Target sequence, a bacterial DUF1844 domain-containing protein: MLASAEEVGVSARPEISFNALVVSLATSAAVHLGDVVDSSSGKRQSPNIEAAGHMLDLLVVLADKTKGNLTPGEEVFLTRVLKELRMRYAEACNSGGSATP

Starting binder, an antibody Fv: VH: EVQLVESGAEVKKPGASVKVSCKASGYVFVLFPIHWVRQAPGQRLEWMGWIGPIDDKTKYSQKFQDRVTITRDTSASTAYMELSSLRSEDTAIYYCARAGNPYGAYYYGGLGSFIDYWGQGTLVTVSS VL: QSALTQPASVSGSPGQSITISCTGTSSDVRNLNYVSWFQQHPGKAPKLMLYDVSKRLSGVSSRFSGSKSGNTASLTISGLQAEDEADYYCSSPLSDGKYVFGGGTKLTVL

This is the structural model for those sequences.
């Protein structure tokens, strides 16, 4: 590690949880959709639909592989994240002029 | 494009409560914290609190913790700030603002926790 | 309480450089490693200019730069222009997960 949690502006160590894993992966998709300023460049990326779809597919695999093994809170959160990501992905696809993916 | 659109101006009497809404669009709302910040006329920015993506965890300024409640409805992409027991010194513009989250470091060197988008502000006037 | 301290006002003439300071006193402000700077014109919401001390948001003029030394973060505006007249705020996350703004600095362009 080149930097500690204190150097990057978080408390000692952020808790690692299933929901934090979901947020980490889903945020990568949001970056590809242009929802977030890229911290290193200071610039919002142009949407990369293929990469965003790829990250969404990884979350779907995660959902499938954890089915029946999530707490109720974890299941609700993952379901909500997937729903919002799918809606944003569909919006991004339609802005590109495609009728269907 | 990210947009945060707040509810309209409010006029309240001392002792009442106010609830300001902040409707978000153009990003995956559930993933990012929302801050609430106020500014009395001619005065400085004053941080009130935030609500985060993990289990709707909240943090409040010590000054406001007994009177403020921040919530969100992710199905409506809307955050709320409720301030109770209003006083005349609570007259201010109330802003919502989005920030990055600390958990997104994996693919692009980290999300900063910095506030990057602001709502237009909601004027709340507290007068007799 | 842990605060970020800014001068109340600074002034400069067109074409000059000015510096606005933001002083924190402890590790409560994360050693000023995560300072952001906001510009606010009258009647408008604040606008993010810099983050993580010195990183410039895309679209922000290179006339705006940031640094830190010791317990002080600094915003420097070179080639001062009339439209730079505004209020400027620094901010930082706190070690307990809360957040703070500095008191703000009114920049007057003479």
């Amino acid at each position: 590690m080149l930097a500690s949690a204190e150097e990057v502006g978080v408390s000692a160590r952020p808790e690692i949880s299933f929901n934090a894993l979901v947020v980490s992966l889903a945020t990568s998709a949001a970056v590809h959709l242009g929802d977030v300023v890229d911290s290193s460049s200071g610039k919002r990326q142009s949407p990369n639909i293929e990469a965003a779809g790829h990250m969404l597919d990884l979350l779907v695999v995660l959902a499938d592989k954890t089915k029946g093994n999530l707490t109720p809170g974890e299941e609700v959160f993952l379901t909500r994240v997937l729903k919002e990501l799918r809606m944003r992905y569909a919006e991004a696809c339609n802005s590109g002029g495609s009728a269907t993916p | 494009e990210v947009q945060l659109v707040e509810s309209g101006a409010e006029v309240k009497k001392p002792g009442a409560s106010v609830k300001v809404s902040c409707k978000a669009s153009g990003y995956v709302f559930v993933l990012f914290p929302i801050h609430w910040v106020r500014q009395a006329p001619g005065q400085r920015l004053e941080w009130m609190g935030w609500i985060g993506p993990i289990d709707d965890k909240t943090k409040y300024s010590q000054k406001f913790q007994d009177r403020v409640t921040i919530t969100r409805d992710t199905s409506a992409s809307t955050a709320y700030m409720e301030l109770s027991s209003l006083r005349s010194e609570d007259t201010a513009i109330y802003y919502c603002a989005r920030a990055g989250n600390p958990y997104g470091a994996y693919y692009y060197g980290g999300l900063g926790s910095f506030i990057d988008y602001w709502g237009q502000g909601t004027l709340v006037t507290v007068s007799s | 309480q842990s605060a970020l301290t800014q001068p109340a006002s600074v002034s400069g003439s067109p074409g000059q450089s000015i510096t606005i300071s933001c002083t924190g006193t402890s590790s409560d402000v994360r050693n000023l490693n995560y300072v952001s700077w906001f510009q606010q014109h009258p009647g408008k919401a604040p606008k993010l200019m810099l983050y993580d001390v010195s990183k410039r948001l895309s679209g922000v003029s290179s006339r705006f730069s940031g640094s830190k030394s010791g317990n002080t973060a600094s915003l420097t505006i070179s080639g001062l222009q009339a439209e730079d007249e505004a209020d400027y705020y620094c901010s930082s996350p706190l070690s307990d997960g809360k957040y703070v703004f500095g008191g703000g600095t009114k920049l007057t362009v003479l």

The site combined a helical surface with a neighbouring loop. The helices presented nonpolar residues such as A20, V23, F77 and V81 alongside the charged R80, E84 and R88. The loop ran from D35, through the nonpolar V36 and V37, to a polar stretch ending in K43 and R44. In the starting model, CDR-H1 and CDR-H2 lay against the helices, while CDR-H1, CDR-H3 and CDR-L2 all met the loop.

Binder residues carry H: for the heavy chain or L: for the light chain, numbered sequentially along each chain rather than by an antibody scheme, and target residues have no prefix. All structures and binding effects here were computed, and only experiments could confirm them.

The first candidate combined H:D55L, H:Y107V and H:D116K, and its bond with the target was predicted to be far weaker than that of the starting design. H:D55 had hydrogen-bonded to N19, which a leucine side chain cannot do. H:Y107 had made no lasting contact, and H:D116 had only grazed V37. The variant could not be placed reliably on the target, so its contacts were unknown and no single change could be blamed. The starting design remained the lead.

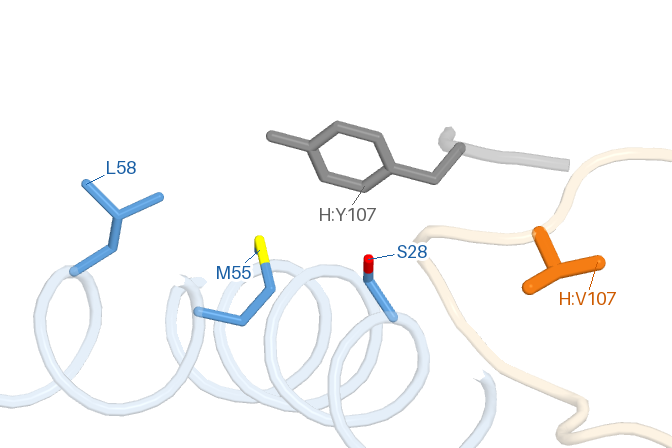
H:Y107V overlaid on the earlier pose near S28, M55 and L58, with the old side chain gray, the new one orange and target residues blue. Here and below, any dashes link polar atoms that lie close in one sampled model; a bond that most other predictions lack is treated as absent in the text.

Upon H:G100D, H:Y108M and L:S58F together, the complex was predicted to form more readily. H:G100 had offered no stable contact, whereas H:D100 rested against V36 and V37 and hydrogen-bonded to the V37 backbone, a natural role for a short carboxylate beside an exposed loop. H:M108 gave up the tyrosine's contact with V31. L:F58 kept both the serine's backbone hydrogen bond with G42 and its contact with K43.

The pose also shifted. H:G26 gained a backbone hydrogen bond to R88, H:I54 reached F77 and H:D56 formed a salt bridge with R80, while the contacts of H:L31 with V23 and H:D55 with N19 were lost. The credit could not be divided among the changes, and all three went into the new lead.

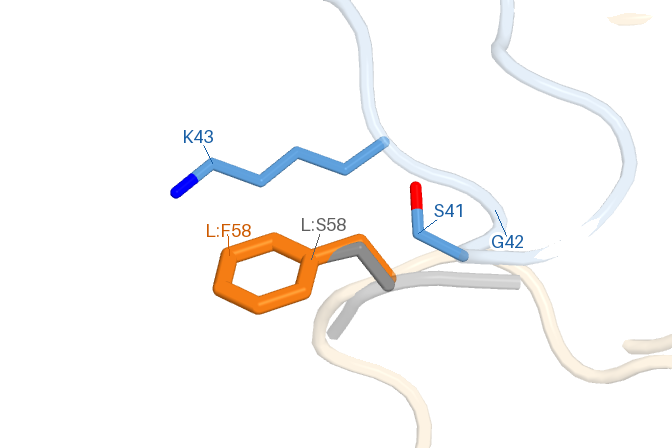
L:S58F beside the target's S41, G42 and K43.

Adding H:Y106D was expected to make binding weaker. The tyrosine in CDR-H3 had lain against V23 and F77, but the aspartate held no consistent contact. A short, charged side chain was probably a poor substitute for a ring on this nonpolar patch. H:D55 regained N19 and H:M108 reached P14, while H:G26 lost its bond to R88. The change was dropped.

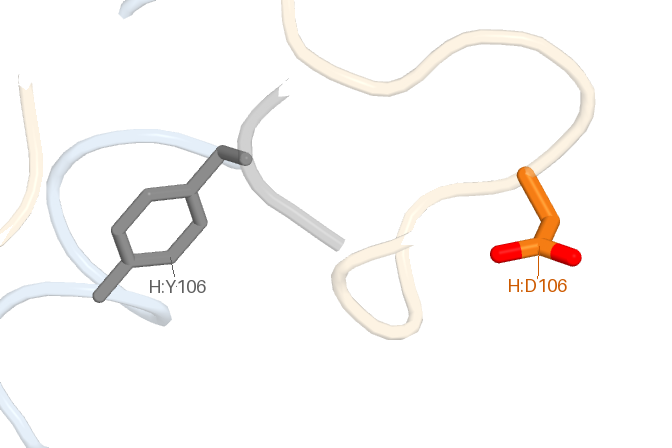
H:Y106D with the old binder overlaid on the new pose, and no target residue near enough to be drawn.

When H:D100E was applied, the predicted grip on the target weakened greatly. The glutamate still touched V36 but lost both the packing against V37 and the hydrogen bond to its backbone. The pose moved, bringing H:L31 against V23 and V81 but separating H:I54 from F77 and H:D56 from R80. Since the charge was unchanged, the extra methylene probably put the carboxylate out of register with the loop. H:D100 stayed.

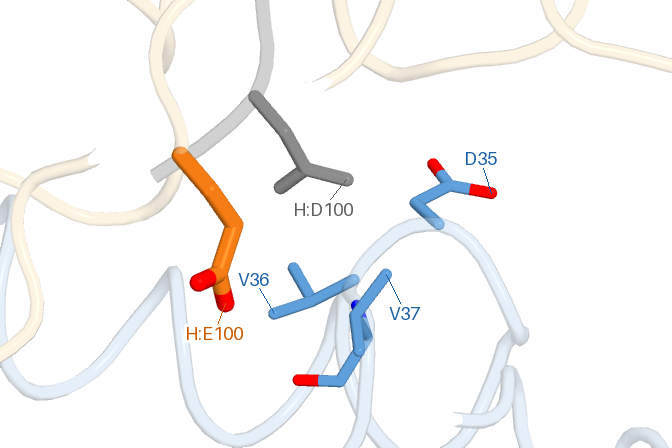
H:D100E next to D35, V36 and V37 of the target.

With H:I54V, H:D56L and H:Y103D introduced together, the computed verdict was severe impairment. In the current lead, H:I54 touched V23 and F77 and bonded to R80 through its backbone, H:D56 paired with R80, and H:Y103 brushed S24. The changes shortened a nonpolar contact residue, removed the charge needed for the salt bridge and replaced a ring with an acid. Any of these could have mattered, and no dependable pose emerged to separate them. None was kept.

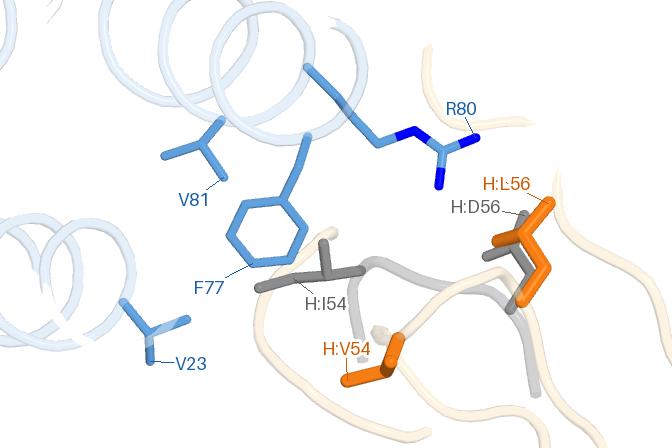
H:I54V and H:D56L overlaid on the earlier pose, with V23, F77, R80 and V81.

The variant with H:V28L, L:L57P and L:F58S was expected to bind far less tightly than the current lead. H:V28 had sat against E84, L85 and R88, with its backbone bonded to D35. L:L57 had covered V37, and L:F58 had held G42 and K43. Leucine might have crowded the valine's site, and proline might have distorted CDR-L2, but the model gave no trustworthy placement against which to check either idea. The set was discarded.

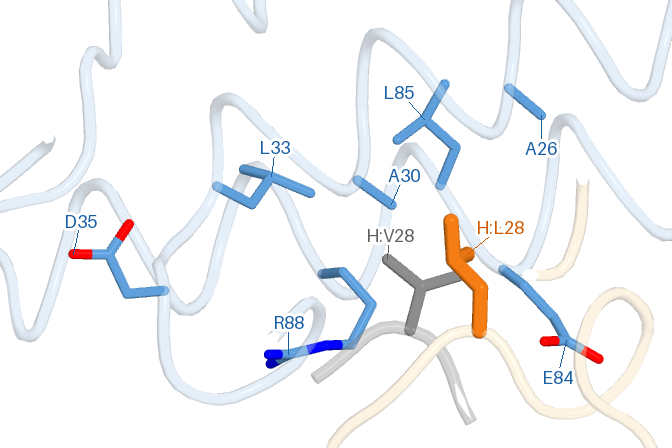
H:V28L among target residues including D35, E84, L85 and R88.

In the H:Y27F variant, the modelled bond with the target was stronger than in the current lead. Both rings lay against D35, so the tyrosine hydroxyl appeared unnecessary. Elsewhere, H:R72 no longer sat close to the like-charged R80. That may have eased some repulsion, although the local contacts did not explain the gain. H:F27 was carried into the new lead.

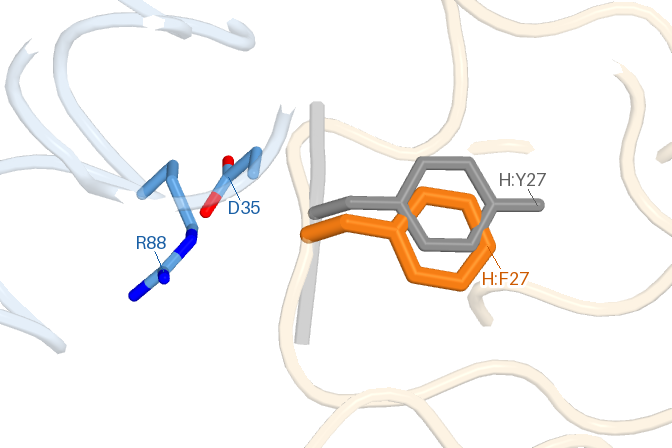
H:Y27F with the target's D35 and R88.

Upon H:F27I, the complex was predicted to form far less readily. Isoleucine still touched D35, and the only contact lost was a distant hydrogen bond from L:Y51 to the D38 backbone, which hardly accounted for so large a drop. Since both aromatic residues had fared better, a flat ring may have supported the shape of CDR-H1 in a way that a branched chain could not. H:F27 was retained.

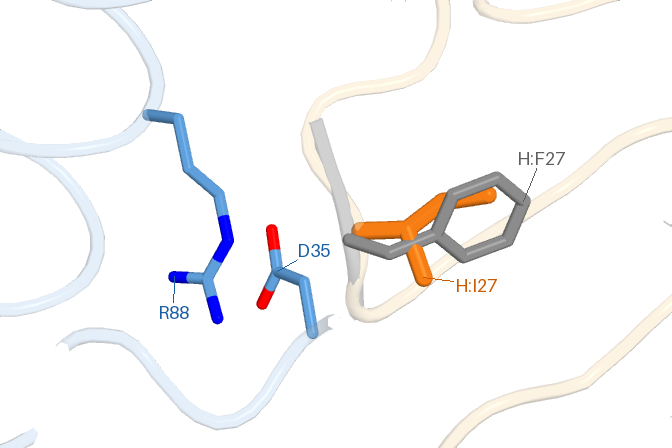
H:F27I near D35 and R88.

Adding H:I54T was expected to loosen binding. The isoleucine had spanned V23, F77 and V81, with its backbone bonded to R80, and the threonine kept only F77. H:V30 picked up V81, and the backbones of H:F29 and H:V30 bonded to E84, but H:T74 lost E84 and H:Y106 lost F77. The smaller, more polar side chain probably covered this hydrophobic patch less well. The lead kept H:I54.

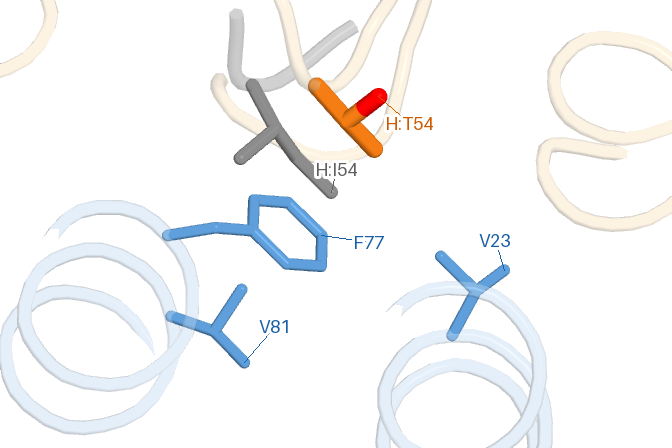
H:I54T facing V23, F77 and V81.

When H:Y106L was applied, the computed hold on the target weakened sharply. In the current lead, the tyrosine reached across N19, A20, V23 and F77, whereas leucine touched only V23. H:Y103 also came away from V23 and S24, and H:Y107 traded a hydrogen bond to the P14 backbone for one to the A20 backbone. Taken with the aspartate result, this suggested that the position needed the breadth of the ring, and that hydrophobicity alone was not enough. H:Y106 stayed.

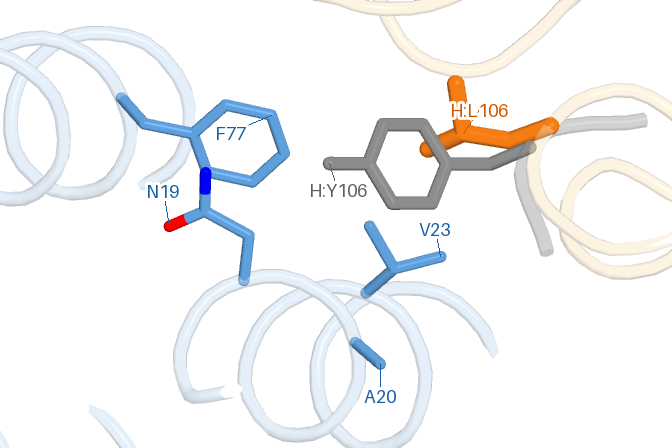
H:Y106L with N19, A20, V23 and F77 of the target.

With L:R56D introduced, the predicted verdict was impairment. The arginine had only skimmed S41 and G42, and the new residue made a backbone hydrogen bond to K43. An acid might have seemed well suited to this basic end of the loop, but no salt bridge appeared and the pose shifted. H:G26 lost R88, and H:F27 and H:V28 lost D35, while H:V30 gained F77 and V81. The disturbance to CDR-H1 probably outweighed the new contacts, and the change was set aside.

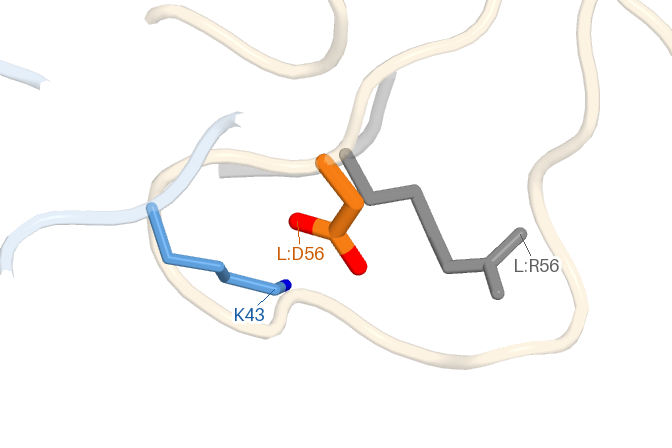
L:R56D near the target's K43, with the old binder overlaid on the new pose.

The variant carrying H:G26W, H:Y103N and L:F58S was expected to bind much less tightly than the current lead. H:W26 touched E91 in place of the glycine's backbone bond to R88. H:N103 hydrogen-bonded to S39, giving up the tyrosine's contacts with V23 and S24. L:S58 no longer held G42 or K43. In the shifted pose, H:V28 also lost D35, and H:I54 lost F77 and R80. With both the helices and the loop affected, the loss could not be assigned to one change, and the lead stood.

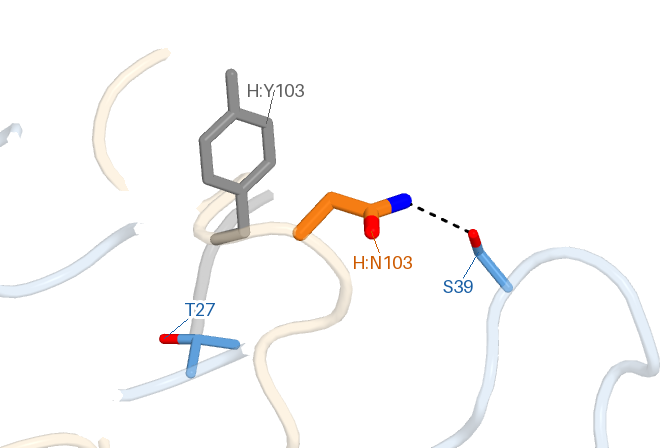
H:Y103N with T27 and S39, the old binder overlaid on the new pose.

In the L:F58L variant, the bond with the target was predicted to be far weaker than in the current lead. The phenylalanine had rested against K43 while its backbone bonded to that of G42, and with leucine no credible pose was found. The ring may have suited the aliphatic stem of K43 or steadied CDR-L2. Serine had made the same contacts in the starting design, however, so a ring was not strictly required and the size of the loss went unexplained. L:F58 was kept.

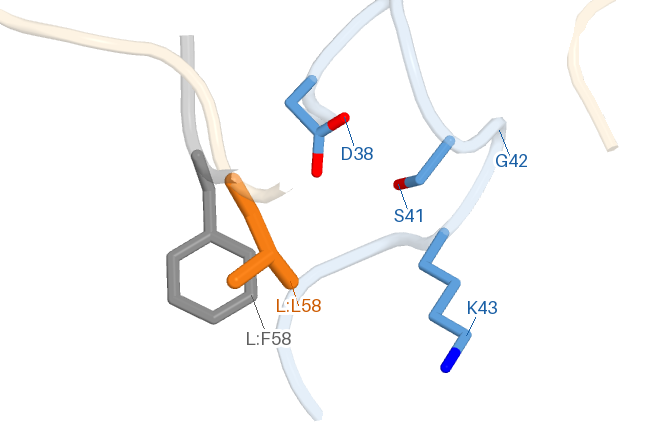
L:F58L beside the loop residues D38, S41, G42 and K43.

Upon H:F32R, the modelled complex formed far less readily. The phenylalanine had lain against D35 and V36. Arginine hydrogen-bonded to the D35 backbone, but it left V36 and brought a positive charge close to R44, as did H:R98 in the shifted pose. H:I54 lost R80 and V81, and the salt bridge from H:D56 to R80 broke. Lost nonpolar packing and added repulsion probably both contributed. The change was not kept.

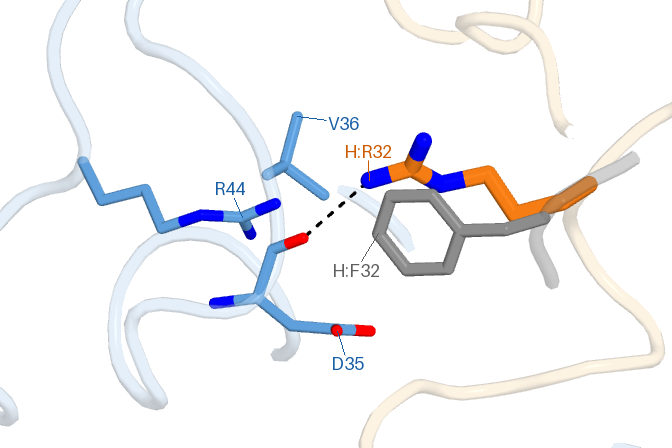
H:F32R near D35, V36 and R44.

Adding H:Y107M was expected to make binding tighter. The tyrosine had touched P14, I16 and A20 and hydrogen-bonded to the P14 backbone, while methionine touched only A20. The contacts therefore did not explain the gain, though a flexible side chain may have settled against A20 with less strain. Valine had been tried here only alongside other changes, so it offered no clean comparison. H:M107 joined the lead.

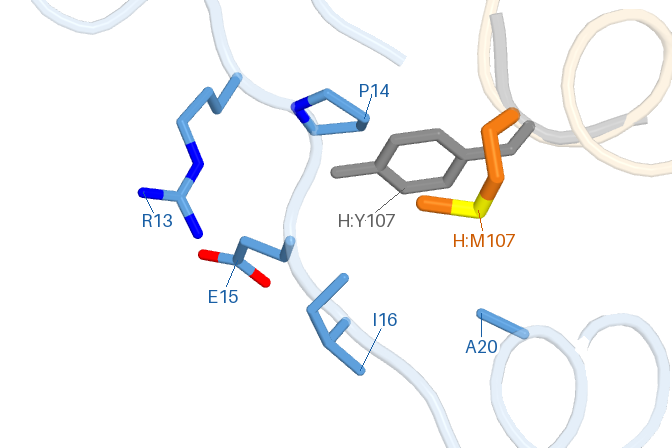
H:Y107M with target residues including P14, I16 and A20.

This candidate was the best overall. It carried H:Y27F, H:G100D, H:Y107M, H:Y108M and L:S58F, had a confidently modelled interface, and was predicted to bind far better than the starting design.

Final binder: VH: EVQLVESGAEVKKPGASVKVSCKASGFVFVLFPIHWVRQAPGQRLEWMGWIGPIDDKTKYSQKFQDRVTITRDTSASTAYMELSSLRSEDTAIYYCARADNPYGAYMMGGLGSFIDYWGQGTLVTVSS VL: QSALTQPASVSGSPGQSITISCTGTSSDVRNLNYVSWFQQHPGKAPKLMLYDVSKRLFGVSSRFSGSKSGNTASLTISGLQAEDEADYYCSSPLSDGKYVFGGGTKLTVL

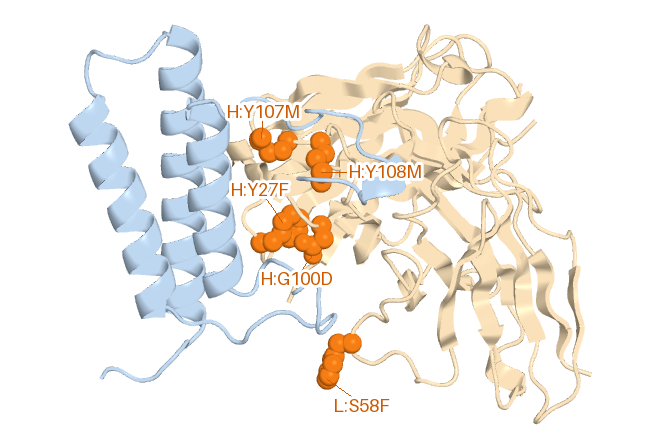
The whole final complex, with the target pale blue, the binder pale orange and the side chains that differ from the start as orange spheres.

The predictions favored a binder that held the helices and the loop together. On the helical patch around V23, F77 and V81, they preferred nonpolar isoleucine at H:54 and a broad aromatic ring at H:106, with methionine at H:107 beside A20. H:D56 paired with R80, and H:G26 and H:V28 held the region around R88, although these positions were changed only in combinations. Along the loop, the predictions favored phenylalanine at H:27 and H:32 against D35 and V36, a short aspartate at H:100 for the V37 backbone, and phenylalanine at L:58 beside G42 and K43.

They argued against aliphatic replacements for the rings at H:27, H:106 and L:58, small polar or charged residues on the V23 and F77 patch, a longer acid at H:100, an acid at L:56, and a positive charge at H:32 near R44. A new hydrogen bond did not improve predicted binding when it came with a shift that broke the established contacts.